The target was a class II aldolase/adducin N-terminal domain-containing protein from Bacillota.

Target sequence: MTAKDIIEIGKRMYDKNYIVAHDGNISVLADNIVYITPTNISKGFMTEDQIVEMTLDGQVLNSAIPSSEYKMHLAVYNNNKNVHAVVHSHPLYATTFACMGKPLKSDILAEAMYQLGDIPIAKYEVPGSEEAAESVIPYCNDYNGILLEKHGLITWGFNLLDAYYKTEIAEFLAKITYNIGG

Starting minibinder sequence: DERKERARRVAVMFRSMARAFNLDPRDVDANIGELIDPDSPLYQELPPEVREFADQQREPLREYAAQ

The predicted pose of the binder on its target:
């Protein structure tokens, strides 16, 4: 169930061009186990045995190798106990704003204002580093996701579809914002 | 005015949780006062996860509802 759901979202993200080559990572927290995508494979073409199982303190429980960015997912889970899914992706328009160093303001689009809120931006940190993981902590309890400067988008939610729909809304908000000159 | 802005952000998270647990976020927004009151039948009917969030965030949700 959990691994199948992650695979289906990975396929969706790949088909929508939210992830490219081997980038992106998806996790779900269930029964105190983090299920997370592996390193070095396309998230559009995963099988269930490739999904990594790990503890909240970072101990891998099966023989798979997790995403190099797993620490960022754990940081969210450990700093907001209501979060049960984390999605990190490089959607074109949201990543454009991340590259410009600009946050997304939700007040221009009713659906974003109501269901997403503002998306702030965290200063650049090396992907996979402790510092990159720490950069999400100030936002975990008040926001539904953030832009990572020069990098991409991370969203979180109460379940996988919630976290993923926030990615879709954030990307659409970024497209609208860009098209109207913002 | 940071308390008001935080209250609004918490309300967005509460509405997001409503959607995630198959509750209508408009009904949730309209009934926040009752949904965060432990003595209310609406609170008692919440999914456990939503009720736990309401417990944790009662003060900012109450502030939001008052505005």
């Amino acid at each position: 169930m959990t691994a199948k759901d992650i695979i289906e979202i990975g396929k969706r993200m790949y088909d929508k061009n939210y992830i490219v080559a081997h980038d992106g990572n998806i996790s779900v927290l269930a029964d105190n186990i983090v299920y997370i995508t592996p390193t070095n494979i396309s998230k559009g073409f995963m099988t269930e045995d490739q999904i990594v199982e790990m503890t909240l303190d970072g101990q891998v429980l099966n023989s798979a190798i997790p995403s190099s960015e797993y620490k960022m997912h754990l940081a969210v889970y450990n700093n907001n106990k209501n979060v049960h899914a984390v999605v990190h992706s490089h959607p074109l328009y949201a990543t454009t704003f991340a590259c410009m160093g600009k946050p997304l303001k939700s007040d221009i689009l009713a659906e974003a204002m109501y269901q997403l809120g503002d998306i702030p931006i965290a200063k650049y940190e090396v992907p996979g580093s402790e510092e990159a993981a720490e950069s999400v902590i100030p936002y975990c309890n008040d926001y539904n996701g953030i832009l990572l400067e020069k990098h991409g988008l991370i969203t979180w939610g109460f379940n996988l579809l919630d976290a993923y729909y926030k990615t879709e809304i954030a990307e659409f908000l970024a497209k609208i914002t860009y098209n109207i000159g913002g | 005015d940071e308390r008001k802005e935080r209250a609004r952000r918490v309300a967005v998270m509460f509405r997001s949780m409503a959607r995630a647990f198959n509750l209508d976020p408009r009904d949730v927004d309209a009934n926040i006062g009752e949904l965060i009151d432990p003595d209310s039948p609406l609170y008692q009917e919440l999914p456990p996860e939503v009720r736990e969030f309401a417990d944790q965030q009662r003060e900012p949700l109450r502030e939001y509802a008052a505005q």

All structures and changes in binding described here were computed, and none was measured.

## Mutant 1

With leucine in place of the binder's Arg6, tyrosine in place of Arg15 and leucine in place of Phe53, predicted binding was greatly reduced. Arg6 had formed a salt bridge with the target's Asp142, Arg15 had engaged its Tyr114, and Phe53 had rested against its Asn82 and Phe158. No reliable binding mode emerged, and the three effects could not be separated.

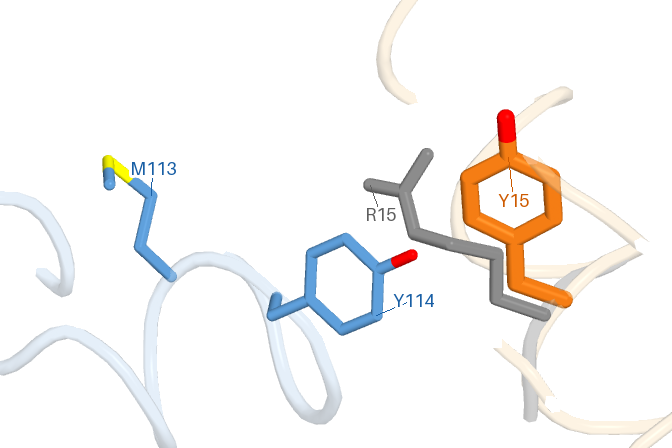
Tyrosine (orange) in place of Arg15 (gray), overlaid on the earlier pose, beside the target's Met113 and Tyr114 (blue). Throughout, dashed lines are the polar contacts of just the one model drawn; a bond that most other predictions lack is treated as absent in the text.

## Mutant 2

As a result of alanine in place of Arg6, tyrosine in place of Arg15 and glutamate in place of Met17, predicted affinity fell sharply. The complex was again uncertain. Besides removing both arginines, the mutations put a charge where methionine had met the target's Phe158, plausibly a poor match for an aromatic surface.

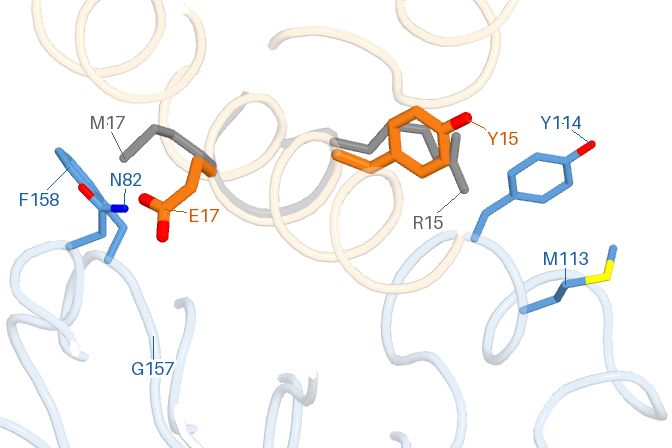
Tyrosine in place of Arg15 and glutamate in place of Met17, with the target's Tyr114 and Phe158.

## Mutant 3

For the mutant with threonine in place of Ser16, computed affinity held steady. Serine had hydrogen-bonded to the target's Asp162 and Lys166, whereas threonine bonded to its Asn144 and lay against its Gln115 and Lys166. The exchange appeared even, and the parent sequence was retained.

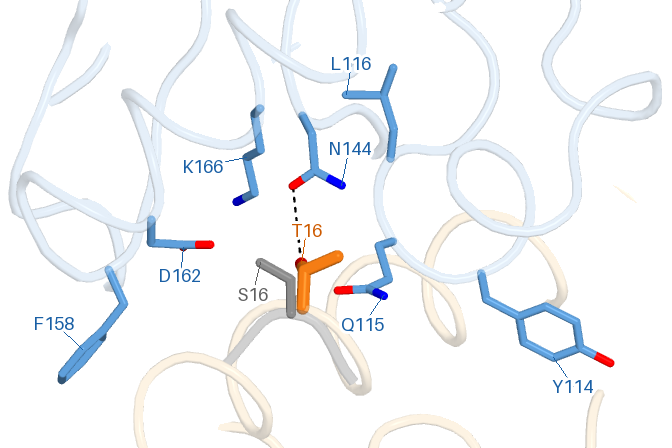
Threonine in place of Ser16, among the target's Gln115, Asn144, Asp162 and Lys166.

## Mutant 4

With leucine in place of Met17, phenylalanine in place of Ala18 and leucine in place of Ile32, modelled binding was reduced. Of the three, only Met17 had consistently touched the target, at Phe158. Branched leucine may have fitted there less well, but no dependable pose was available to show this.

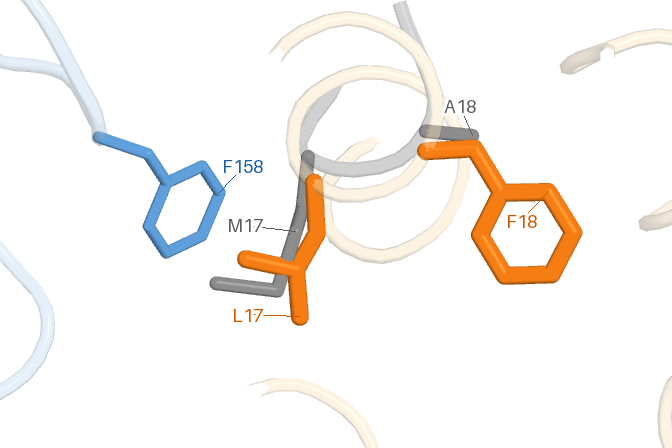
Leucine in place of Met17 and phenylalanine in place of Ala18, with the target's Phe158.

## Mutant 5

As a result of threonine in place of Ser16 and alanine in place of Met17, predicted affinity increased. Thr16 lay against the target's Gln115 and Lys166. Ala17 still reached the target's Phe158, and the binder's Phe21 now joined it, perhaps because the smaller side chain left room. Since threonine alone had been neutral, the gain probably came from alanine or the pairing. This mutant became the parent sequence.

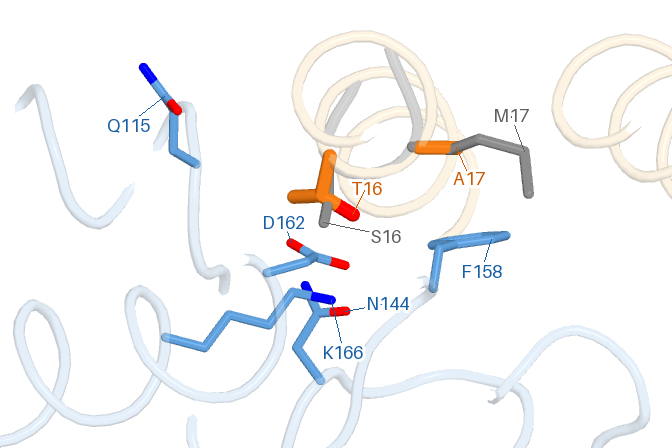
Threonine in place of Ser16 and alanine in place of Met17, with the target's Gln115, Phe158 and Lys166.

## Mutant 6

For the mutant with methionine in place of Arg6 and histidine in place of Arg19, computed affinity declined. Met6 only grazed the target's Asp142. His19 kept a hydrogen bond to the target's Gln115 but lacked arginine's salt bridge to its Asp162. Losing both salt bridges probably outweighed a new contact between the binder's Met13 and the target's Tyr143.

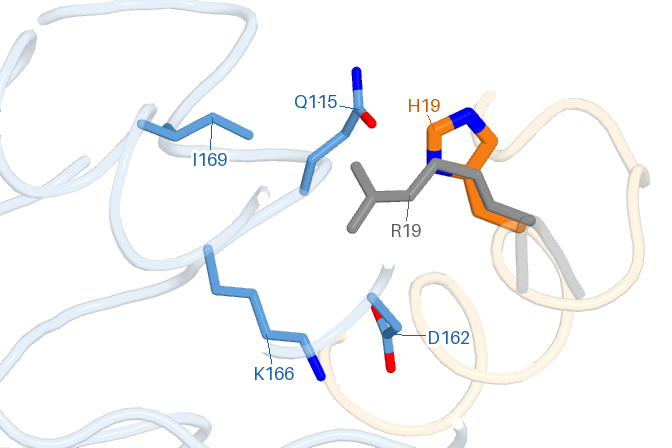
Histidine in place of Arg19, near the target's Gln115 and Asp162.

## Mutant 7

With threonine in place of Met13, lysine in place of Arg19 and histidine in place of Gln57, binding was predicted to be enhanced. Met13 had lain against the target's Asn141 and Asp142; threonine instead offered a hydroxyl to its Asn144 and packed against its Phe158. Lys19 paired with the target's Glu111, replacing arginine's contacts with Gln115 and Asp162, while His57 just brushed the target's Asn82.

The binder's Arg9 also traded its salt bridge with the target's Asp142 for a hydrogen bond to that residue's backbone, and the binder's Glu5 approached the like-charged target Asp118. No single mutation could be credited, and all three entered the parent sequence.

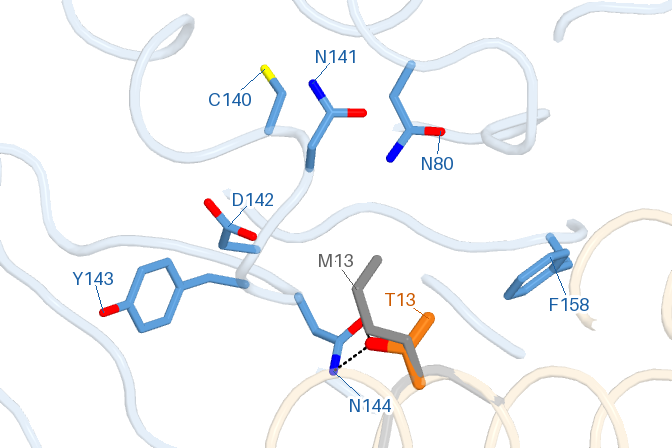
Threonine in place of Met13, with the target's Asn141, Asp142, Asn144 and Phe158.

## Mutant 8

As a result of glutamine in place of Arg6 and methionine in place of Thr16, predicted affinity dropped steeply, with no trustworthy pose. Arg6 had by now only a marginal contact with the target's Asp142, whereas Thr16 had packed against its Gln115 and hydrogen-bonded to its Lys166. Methionine, longer and without a hydroxyl, was therefore the likelier cause.

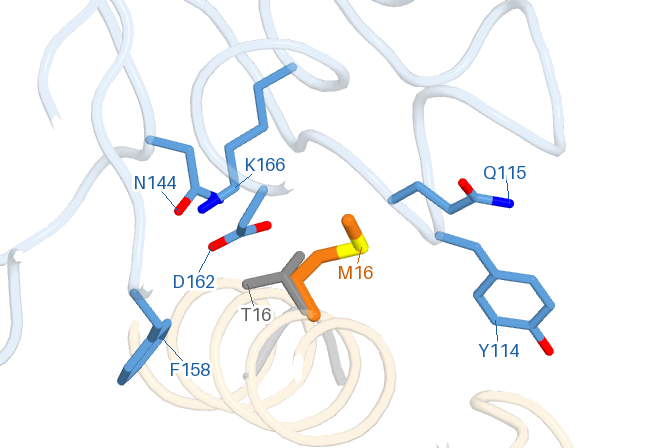
Methionine in place of Thr16, near the target's Gln115 and Lys166.

## Mutant 9

For the mutant with aspartate in place of Ala20 and glycine in place of Asp29, computed affinity declined markedly. Ala20 had sat against the target's Asp162, its backbone bonded to the target's Asn159, so aspartate may have caused crowding and repulsion. Glycine also removed the side chain that had touched the target's Tyr114. The mutant's placement was unresolved.

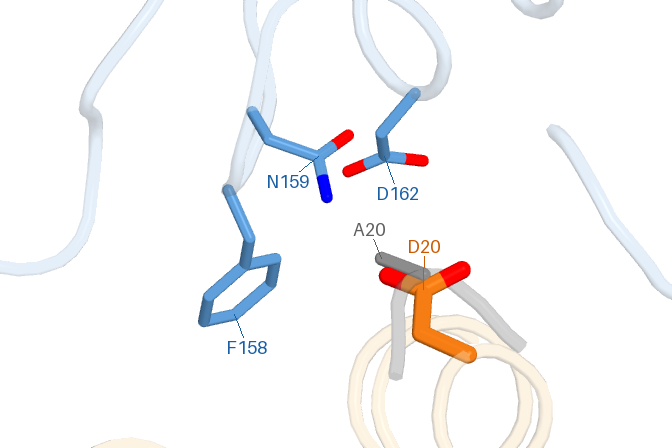
Aspartate in place of Ala20, overlaid on the earlier pose, by the target's Asn159 and Asp162.

## Mutant 10

With valine in place of Arg15, predicted binding was severely reduced, and no credible complex formed. Arginine had lain along the target's Tyr114 and hydrogen-bonded to its backbone. Valine lacks both the reach and the donor group. This single mutation suggested that losing Arg15 had also harmed mutants 1 and 2.

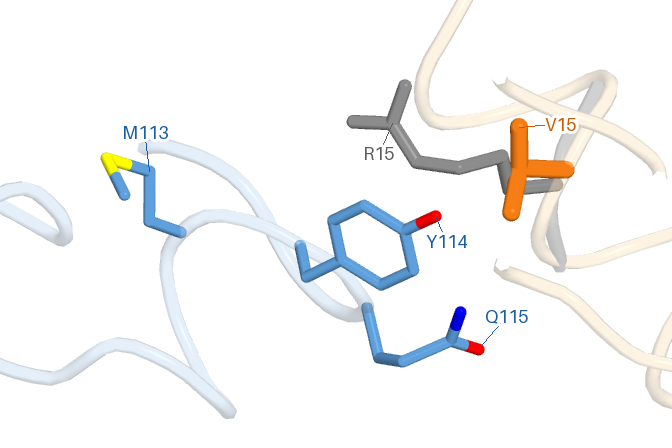
Valine in place of Arg15, overlaid on the earlier pose, beside the target's Tyr114.

## Mutant 11

As a result of serine in place of Phe21, modelled affinity decreased greatly. The binder could no longer be placed with confidence. Phe21 had packed against the target's Phe158, and a small polar side chain presumably could not replace that aromatic contact.

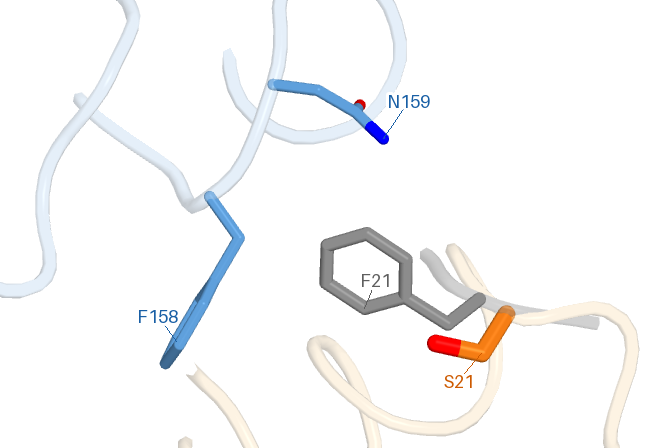
Serine in place of Phe21, near the target's Phe158 and Asn159.

## Mutant 12

For the mutant with phenylalanine in place of Val12 and glycine in place of Pro25, computed affinity fell substantially, leaving the pose in doubt. Val12 had nestled against the target's Gln115, Leu116 and Gly117, where a ring may have been too large. Glycine removed proline's contact with the target's Gln115 and may also have loosened the binder's second helix.

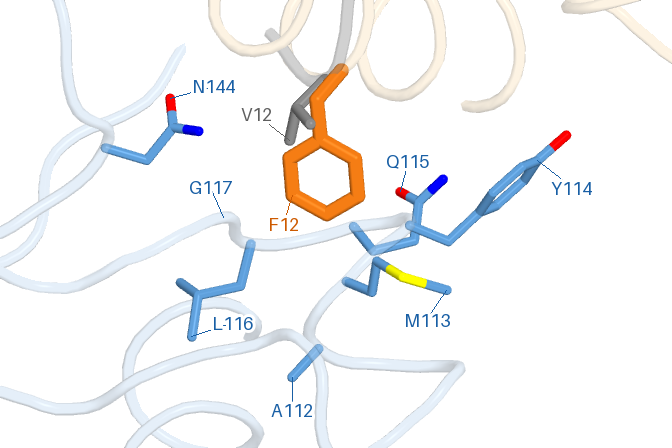
Phenylalanine in place of Val12, overlaid on the earlier pose, against the target's Gln115, Leu116 and Gly117.

## Mutant 13

With serine in place of Thr16, phenylalanine in place of Ala17 and glutamate in place of Lys19, predicted binding was much reduced, and no convincing pose remained. Serine had been tolerated earlier, which cast suspicion on the other two. Phenylalanine added bulk beside the target's Phe158, and glutamate put a negative charge where lysine had paired with the target's Glu111.

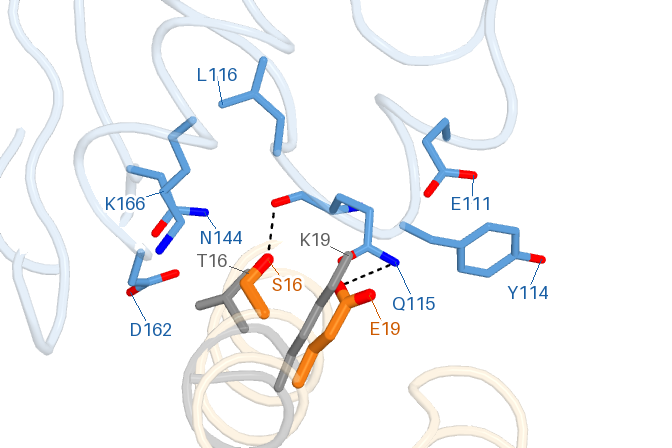
Serine in place of Thr16 and glutamate in place of Lys19, with the target's Glu111, Gln115 and Lys166.

## Mutant 14

As a result of leucine in place of Phe53, predicted affinity decreased sharply, and the complex became uncertain. Phe53, in the binder's fourth helix, had packed against the target's Phe158. Leucine is also hydrophobic, so the ring's size or flat face probably mattered.

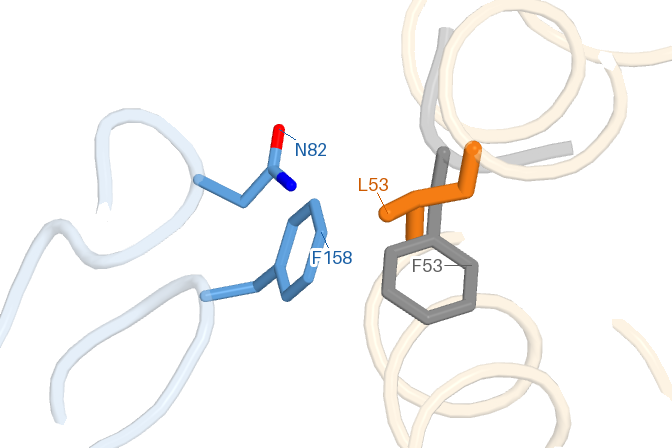
Leucine in place of Phe53, near the target's Asn82 and Phe158.

## Mutant 15

For the mutant with arginine in place of Thr13 and methionine in place of Phe53, computed affinity declined greatly. Met53 still touched the target's Phe158, but Arg13 gave up threonine's contacts with Asn144 and Phe158 for the target's Asp142 and Tyr143. The binder's Arg9 lost its bond to the target's Asp142, and its Val12 left the target's Gln115 and Leu116. New hydrogen bonds from binder positions 15, 16 and 19 apparently did not compensate.

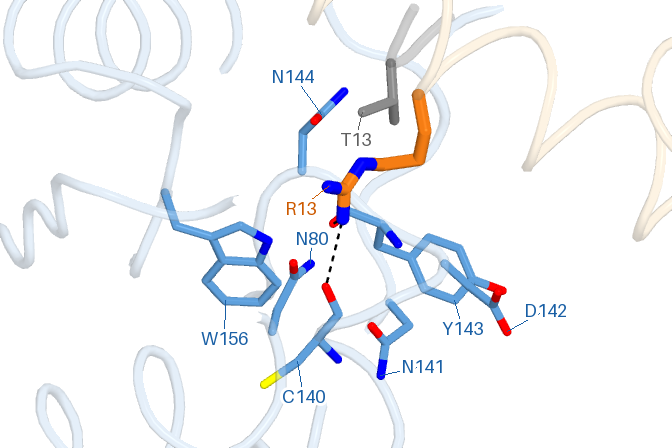
Arginine in place of Thr13, with the target's Asp142, Tyr143 and Asn144.

## Mutant 16

With lysine in place of Arg9, glutamine in place of Glu52 and leucine in place of Phe53, modelled binding was far weaker, without a reliable pose. Arg9 had engaged the target's Asp142 and Tyr143, while Glu52 had scarcely reached its Asn82. Leu53 alone had already caused a large loss, so the other mutations could not be judged.

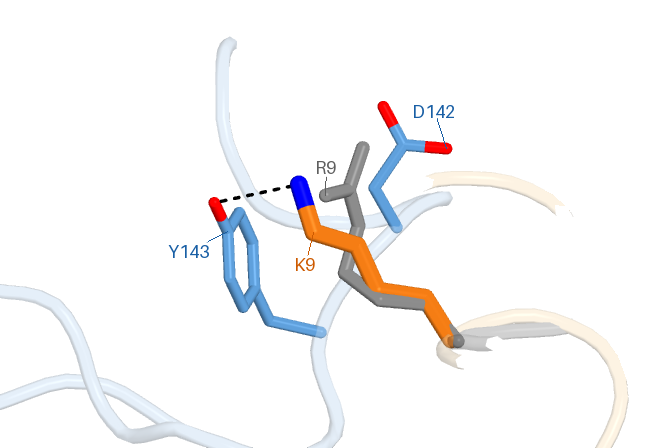
Lysine in place of Arg9, near the target's Asp142 and Tyr143.

## Mutant 17

As a result of phenylalanine in place of Ala18, predicted affinity increased, and the mutation joined the parent sequence. Neither residue made a consistent contact with the target, so the contacts did not explain the gain. The result suggested that the leucines had been responsible for the loss in mutant 4, although that parent sequence differed.

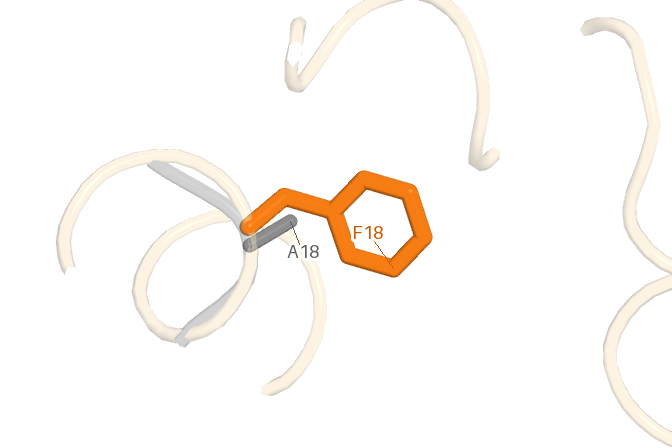
Phenylalanine in place of Ala18, with no target residue close enough to be drawn.

## What the target asks of a binder

Mutant 17 was the best design, with a confidently modelled interface and far stronger predicted binding than the start. It carried the new residues Thr13, Thr16, Ala17, Phe18, Lys19 and His57.

Final sequence: DERKERARRVAVTFRTAFKAFNLDPRDVDANIGELIDPDSPLYQELPPEVREFADQHREPLREYAAQ

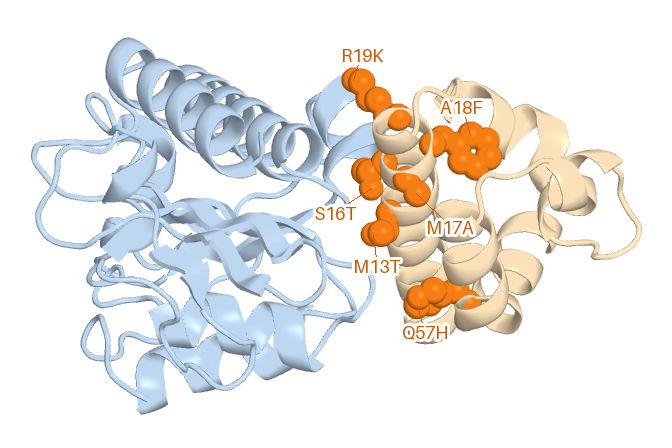
The final complex, with the target pale blue, the binder pale orange and the side chains that differ from the start as orange spheres.

The binder's first helix carried most of the interface. The predictions most clearly favored arginine at binder position 15, against the target's Tyr114, and aromatic rings at 21 and 53, against its Phe158. Phenylalanine at 18 was also favored, for reasons unresolved.

With less certainty, because these changes were mostly combined, the predictions favored compact residues along the contact face: valine at binder position 12, threonine at 13, a small hydroxyl-bearing residue at 16, and alanine at 17 and 20. They also favored a positive charge at 19, within reach of the target's Glu111 or Asp162. Bulk at the compact positions, acidic residues at 17, 19 or 20, and the loss of Arg15 or either ring beside the target's Phe158 all accompanied weaker predicted binding and were the changes to avoid.